# Mutating a nanobody against a HicB-like antitoxin

How can a nanobody grip a surface made largely of small and polar residues? The site on this target, a HicB-like antitoxin domain-containing protein from Rhodospirillales, spans strands, loops and a helical face, with few large hydrophobic side chains and a scattering of acidic ones. Any polar group that a binder covers there gives up water and needs a partner in return.

Target sequence: MAARYYPAILEKSSTGFGVHFPDLDGCTSAGETMEQAAANAEEALALHLSGMRKDGDRIPEPTPLDQVRADPDVTEAARILVRADLPAGRCAST

Starting nanobody: QVQLVESGGGLVQPGRSLRLSCAASGYISRGNGMAWYRQAPGKQRELVASIYFGDVTLYADSVKGRFTISRDNGKNTVYLQMNSLKPEDTAVYYCNVIGTGYWGQGTQVTVSS

Structure prediction before any mutation:
Amino acid sequence: MAARYYPAILEKSSTGFGVHFPDLDGCTSAGETMEQAAANAEEALALHLSGMRKDGDRIPEPTPLDQVRADPDVTEAARILVRADLPAGRCAST
Amino acid sequence: QVQLVESGGGLVQPGRSLRLSCAASGYISRGNGMAWYRQAPGKQRELVASIYFGDVTLYADSVKGRFTISRDNGKNTVYLQMNSLKPEDTAVYYCNVIGTGYWGQGTQVTVSS
Repeated sequence: MAARYYPAILEKSSTGFGVHFPDLDGCTSAGETMEQAAANAEEALALHLSGMRKDGDRIPEPTPLDQVRADPDVTEAARILVRADLPAGRCAST
Repeated sequence: QVQLVESGGGLVQPGRSLRLSCAASGYISRGNGMAWYRQAPGKQRELVASIYFGDVTLYADSVKGRFTISRDNGKNTVYLQMNSLKPEDTAVYYCNVIGTGYWGQGTQVTVSS
């Protein structure tokens, strides 16, 4: 297994925090607190990547956190790195 | 290519309700988060409500308790139920696929006596 760290954007609202991943369209999560949103983002990332591998999709390389562009339509509360564990290379399944 | 079409806007009196719809058409990838934004003339576009994977919802403070975002998982449609409308809710309302550049063209909501 090899760790990759994907940037995630936390956006604040009055009722909690939403999360999305700039590299992974459709990978989102949310939580009432920043800590819960971050924990939920870890689970969401793992499920999303697992689905991509199962479907044979190419998994994007993470964008470095300092290269993520701001979105003027998003009220960004934080940027975090979320860890995912991926196979380091092709593992023979025999 | 994704297209988003908002509908359900109109002119209503204060205290009334409207229900906005956002229908997605065309190719939709793995997207699982949708949001409603609004923009009044001369103002910046602001987030109103969002719904994330697992149907977790978030709201702007100005609409909490009055607006409800929901979706129909089988029809690629997201709704915004707007109750107790106020003149300050007057704006063009847009839907957006969260984290993407996919936006609708907007539907006008006007709250005026």

All structures here are predicted, and every verdict on binding is computed from them rather than measured. Numbering runs sequentially along each chain, without an antibody scheme. Mutations are always in the binder, and each trial is compared with the working design, the best one so far.

## Trial 1: N32->Q

N32 in CDR1 lies against target G26, hydrogen bonding to its backbone and to target T28. Lengthening it to glutamine is predicted to destabilize the complex. The variant has no reliable docked position, so its contacts are unknown, but the extra methylene may carry the amide past its partners.

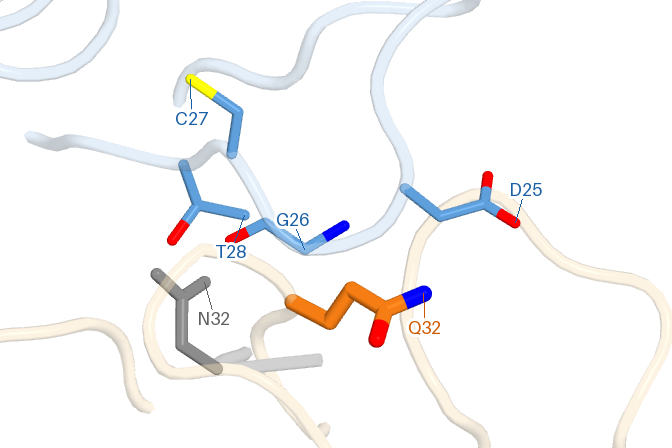
N32->Q is laid onto the earlier pose near target G26 and T28, with the old side chain gray, the new one orange and target residues blue. In every panel, a dashed line is a polar contact in that particular model; the text counts only contacts that most of the models share.

## Trial 2: V56->P

V56 in CDR2 rests on target A30. Proline here is expected to hurt, and the binding mode becomes uncertain. Its ring removes a backbone NH and restricts the chain, which could distort CDR2. The starting sequence remains the working design.

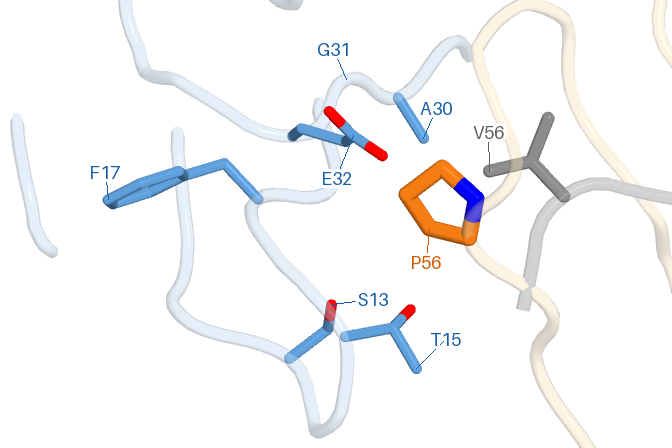
V56->P is shown with target T15, F17, A30 and G31.

## Trial 3: R30->E and T57->Y

R30 in CDR1 leans on target H48 and forms salt bridges with target D55 and D57, while T57 in CDR2 only grazes target T15. The pair is predicted to be deleterious and yields no dependable model of the complex. Glutamate facing aspartates would plausibly be repelled, though the tyrosine may also contribute.

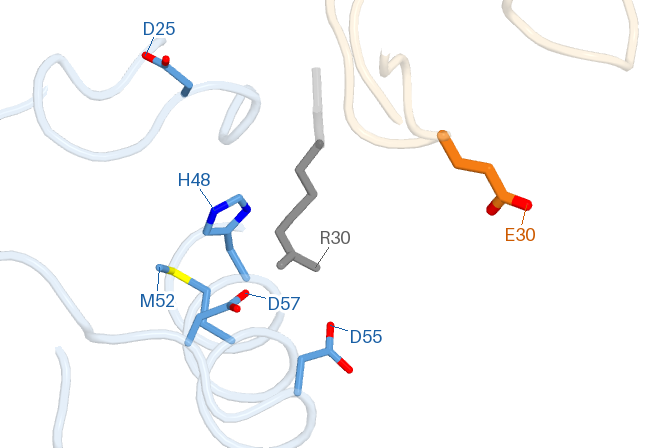
R30->E is overlaid on the earlier pose beside target H48, D55 and D57.

## Trial 4: G99->R

G99 in CDR3 makes only faint contact with target H20. Arginine is predicted to stabilize the complex greatly, and this variant becomes the working design.

R99 forms salt bridges with target E11 and D71, lies against target H20 and T28, and makes a main-chain hydrogen bond with the backbone of target G26. Its long stem apparently fills space that glycine leaves empty while delivering a positive charge to the carboxylates. That seems to outweigh the loss of binder Y52's contact with target G18 and binder F53's backbone hydrogen bond to target T28.

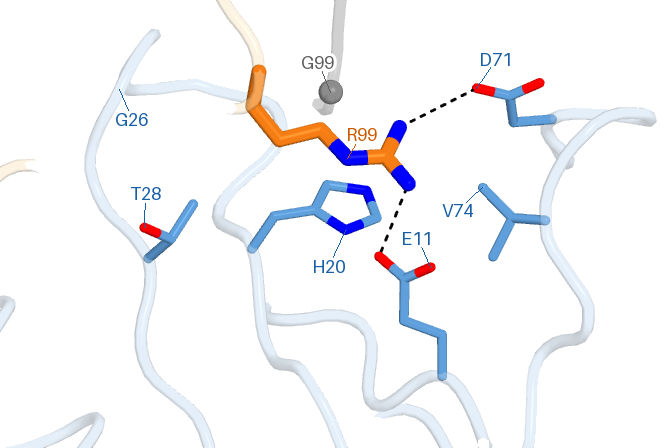
G99->R is shown among target E11, H20, G26, T28 and D71.

## Trial 5: F53->H and I98->P

In the working design, F53 in CDR2 sits against target helix residues E43, A44 and L47, and I98 in CDR3 touches target T28. Together the mutations are predicted to be beneficial, and both are carried forward.

H53 stays against target E43 and L47 and adds a hydrogen bond to E43, while P98 merely brushes target G26 and T28. An imidazole may suit this half-polar patch better than a phenyl ring, and proline may stiffen CDR3, but their shares cannot be separated.

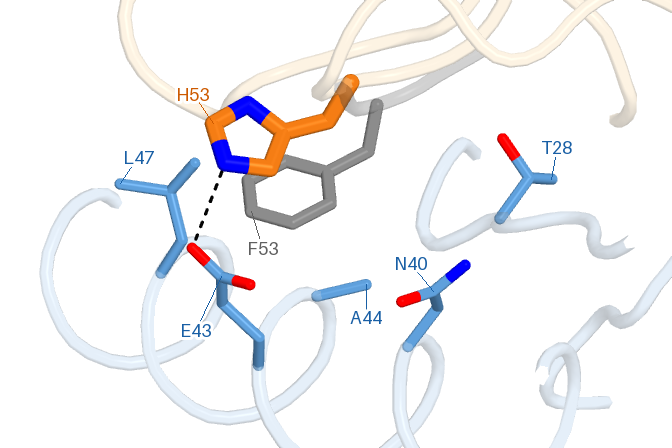
F53->H is shown beside target E43, A44 and L47.

## Trial 6: R30->S and P98->V

Binder R30 now stretches along target H48, G51 and M52 to its salt bridges with D55 and D57. Binder P98 has little contact with target G26 and T28. This combination is expected to hurt badly.

S30 only skims target L47, and V98 settles on target T28. CDR1 gains contacts elsewhere, but binder Y59 loses its backbone hydrogen bonds to target S14 and T15. The missing arginine is a likely cause, although the valine is not tested alone.

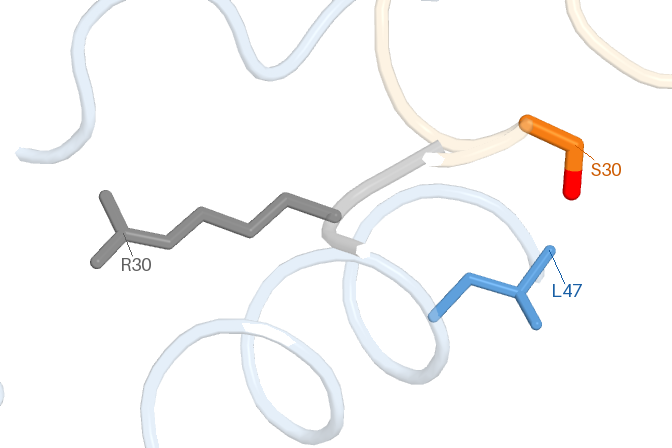
R30->S is shown near target L47, with the old binder laid onto the new pose.

## Trial 7: H53->F and T100->S

Binder H53 hydrogen bonds to target E43 and contacts L47, while T100 in CDR3 lightly touches target D25 and G26. The changes are predicted to destabilize the complex and are dropped.

F53 keeps the packing but cannot make the hydrogen bond, and S100 is as peripheral as the threonine. This is consistent with a preference for histidine at 53, though the serine and altered contacts at binder N32 and L58 could also matter.

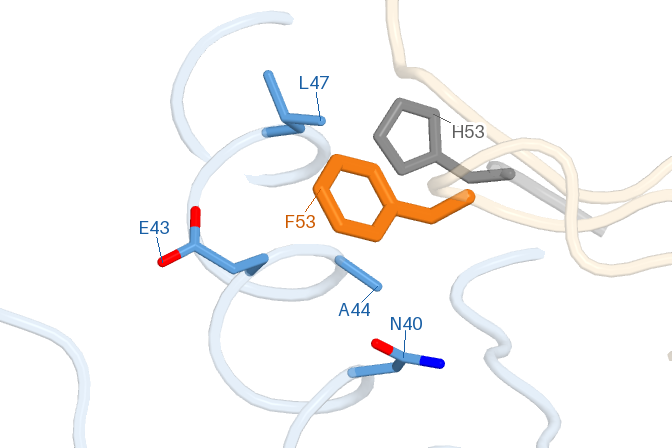
H53->F is shown with target E43, A44 and L47.

## Trial 8: Y52->R and L58->E

These CDR2 residues cover the target's strands, Y52 over T28, S29 and A30, and L58 over G16 and A30. Replacing both is predicted to be strongly deleterious.

R52 retains target S29 and A30, but E58 hardly reaches target S13, S14 and T15. The nanobody shifts, and its R30 comes away from target H48, G51 and M52. These small, uncharged strand residues probably offer too little compensation for covering a charged group.

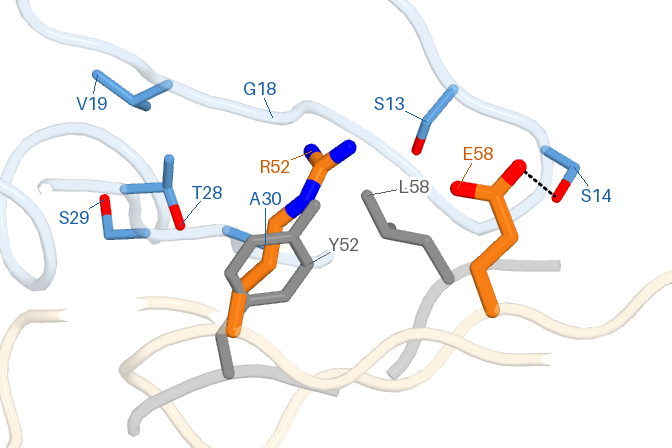
Y52->R and L58->E are shown near target S13, S14, T28, S29 and A30.

## Trial 9: Y52->K and L58->W

Binder Y52 again starts on target T28, S29 and A30, and L58 on target G16 and A30. A large destabilization is predicted, with no trustworthy docking. Lysine gives up the flat ring and tryptophan may be too bulky, so either could spoil the fit. The working design keeps Y52 and L58.

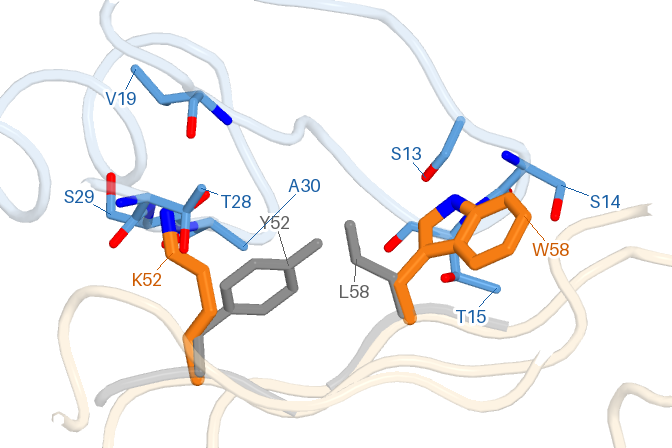
Y52->K and L58->W are laid onto the earlier pose near target T15, T28, S29 and A30.

## Trial 10: G31->R

G31 in CDR1 has just a glancing contact with target L47. Arginine here is expected to hurt severely.

R31 looks well placed: it lies along target H48, G51 and M52, makes hydrogen bonds to H48 and G51, and pairs with target D55 and D57. However, the binder shifts and its R30 loses that same helical surface. The new arginine seems to compete with its neighbor for an occupied site, so its contacts are largely an exchange.

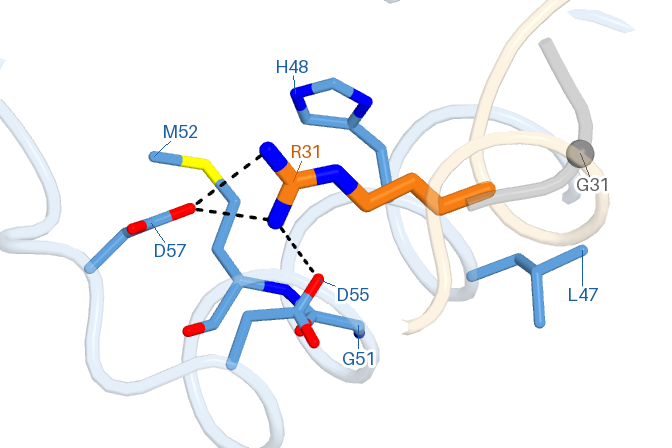
G31->R is shown with target H48, G51, M52, D55 and D57.

## Trial 11: Y59->N

Y59 in CDR2 hydrogen bonds through its backbone to target S14 and T15. Asparagine is predicted to be neutral, so the working design is unchanged. N59 makes the same bonds, which suggests that the ring contributes little to this interface.

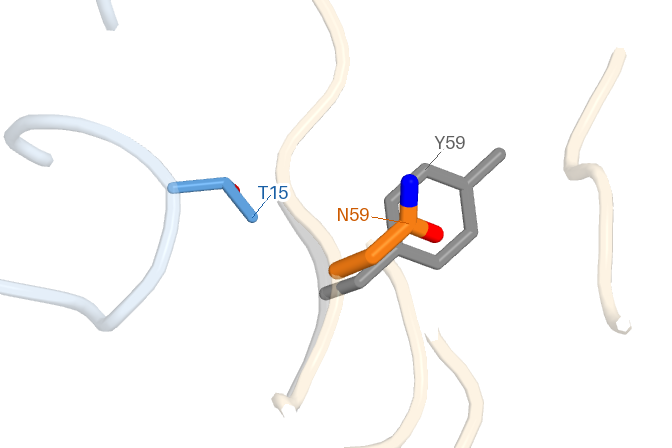
Y59->N is shown next to target T15.

## Trial 12: S29->T and T100->K

S29 in CDR1 has no consistent contact with the target, and binder T100 sits at the fringe of target D25 and G26. The pair is predicted to destabilize the complex sharply, leaving its arrangement unresolved. The sparse original contacts do not explain so large an effect.

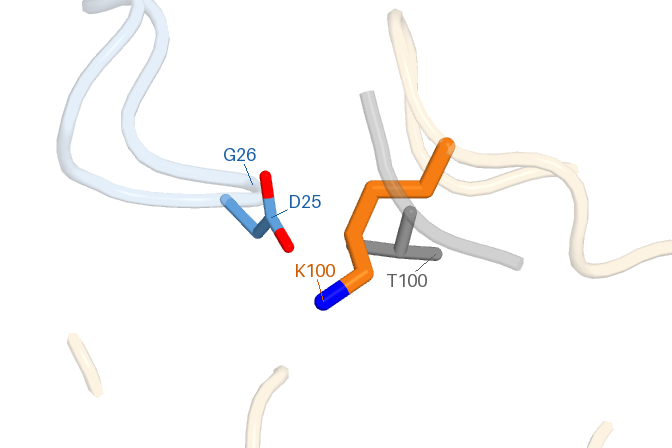
T100->K is shown near target D25 and G26.

## Trial 13: R30->L

Binder R30 spans target H48, G51 and M52 and pairs with D55 and D57. Leucine is predicted to be deleterious.

L30 rests on target L47 instead, without the salt bridges. CDR1 picks up other contacts, while binder L58 leaves target G16 and A30. Since this mutation is made alone, it suggests that a shorter hydrophobic side chain cannot replace arginine's reach and charge.

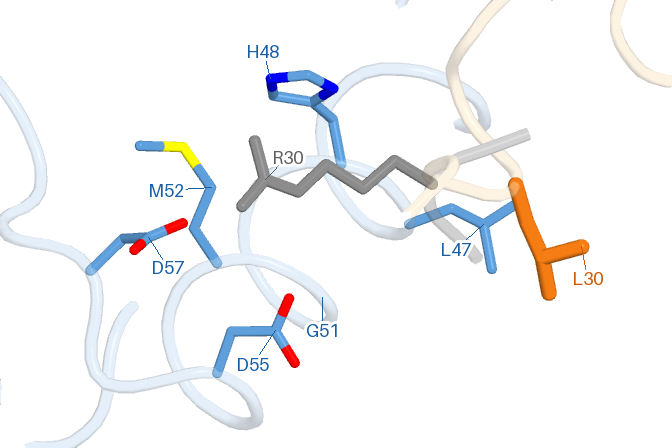
R30->L is shown with target L47, H48, M52, D55 and D57.

## Trial 14: Y59->D

Binder Y59 meets target S14 and T15 through backbone hydrogen bonds. With aspartate, predicted stability is essentially unchanged, and tyrosine stays in the working design. The bonds persist, although binder H53 loses touch with target L47. Tolerance of both asparagine and aspartate points to a main-chain role for this position.

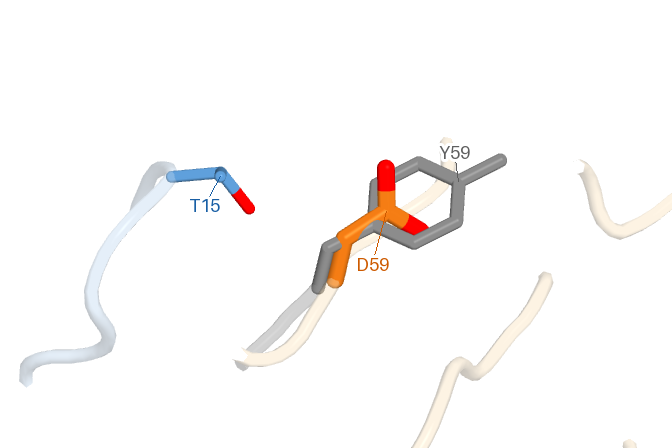
Y59->D is shown next to target T15.

## Trial 15: Y27->R and G31->Y

In CDR1, Y27 makes no lasting contact with the target, and G31 scarcely meets target L47. The double mutation is expected to help, and it becomes the working design.

R27 lies against target D55, and Y31 against target G26 and H48. Binder N32 moves its hydrogen bond from the backbone of target G26 to that of T28, and binder H53 loses target L47. Unlike arginine at 31, tyrosine leaves binder R30 in place and so may add useful surface. R27 may benefit from the nearby negative charge, but neither mutation is isolated.

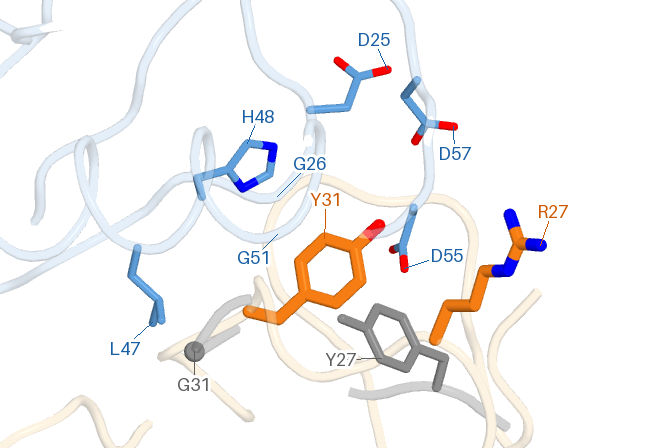
Y27->R and G31->Y are shown among target G26, H48, D55 and D57.

## Trial 16: R30->S and V56->I

Binder R30 holds target H48, G51, M52, D55 and D57, while binder V56 contacts target A30 and G31. These substitutions are predicted to destabilize the complex.

S30 stays on the helix, with a backbone hydrogen bond to target H48, but has no salt bridges. I56 touches target A30 and N40. Binder R27 now pairs with target D57 and hydrogen bonds to the backbone of D55, which may offset some of the loss. The isoleucine's own effect is unknown.

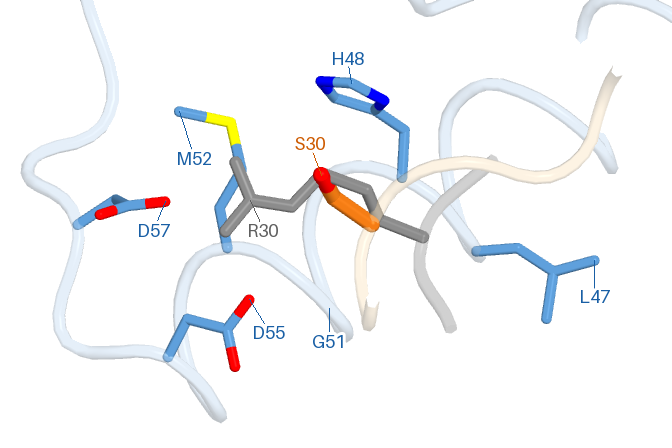
R30->S is shown beside target H48, G51, M52, D55 and D57.

## Trial 17: Y31->H and R99->G

Binder Y31 lies on target G26 and H48. Binder R99 pairs with target E11 and D71, hydrogen bonds to H20 and the G26 backbone, and rests on H20 and T28. The predicted effect is strongly deleterious.

H31 keeps only target G26, and G99 is left with marginal contacts. Given the large predicted gain from R99 alone in trial 4, its removal probably accounts for much of the decline.

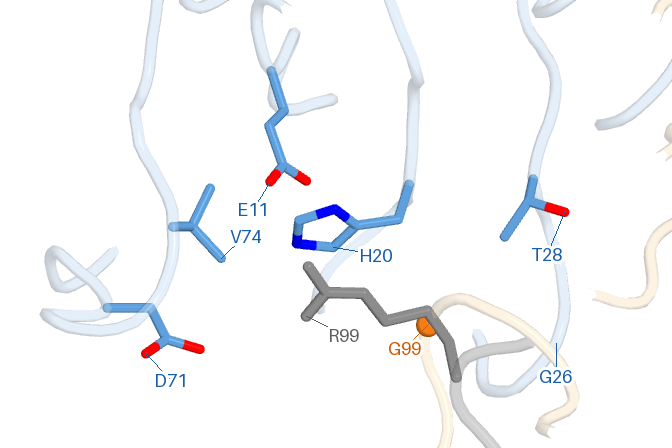
R99->G is shown among target E11, H20, G26, T28 and D71.

## Trial 18: R30->H

Binder R30 runs along target H48, G51 and M52 to D55 and D57. Histidine is expected to hurt substantially.

H30 preserves the helix packing and adds a backbone hydrogen bond to target H48, but loses the salt bridges, even as binder R27 gains one with target D57. A shorter, mostly neutral side chain apparently cannot serve the aspartates. The contacts do not explain why this predicted penalty exceeds that of trial 16, where serine also lacks those bridges.

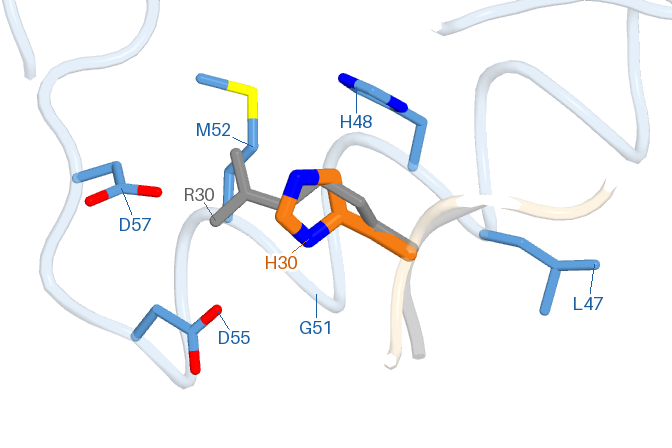
R30->H is shown with target H48, G51, M52, D55 and D57.

## The resulting design

The best design overall comes from trial 15 and carries Y27->R, G31->Y, F53->H, I98->P and G99->R. Its interface is modelled with confidence, and it is predicted to form a much more stable complex than the starting nanobody.

Final sequence: QVQLVESGGGLVQPGRSLRLSCAASGRISRYNGMAWYRQAPGKQRELVASIYHGDVTLYADSVKGRFTISRDNGKNTVYLQMNSLKPEDTAVYYCNVPRTGYWGQGTQVTVSS

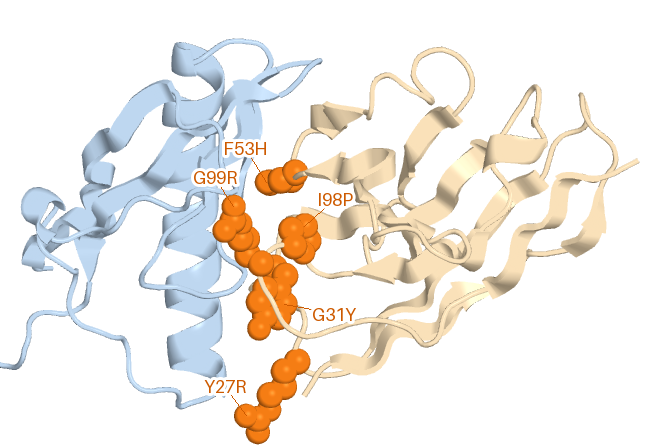
The whole final complex is shown with the target pale blue, the binder pale orange and side chains that differ from the start as orange spheres.

## What this target wants from a binder

The predictions favor a long, positively charged side chain at each of two acidic patches. Binder R99 reaches target E11 and D71 across H20 and T28, and binder R30 reaches target D55 and D57 along the helix. These positions have the clearest support from single mutations.

Between the patches, the models favor uncharged side chains that fit closely. Binder Y52, V56 and L58 cover the small strand residues around target A30, and the short amide of binder N32 bonds to the target backbone. Binder H53 at target E43, Y31 at target G26 and H48, R27 near target D55, and P98 are favored only as members of pairs. Position 59 seems to need only its backbone beside target S14 and T15.

The predictions argue against replacing either anchoring arginine, adding a competing arginine at 31, lengthening N32 or placing proline at 56. They also disfavor the charged or bulky pairs tried at 52 and 58, and threonine at 29 combined with lysine at 100. Added positive charge appears most useful where it finds a free acidic partner without displacing an existing contact.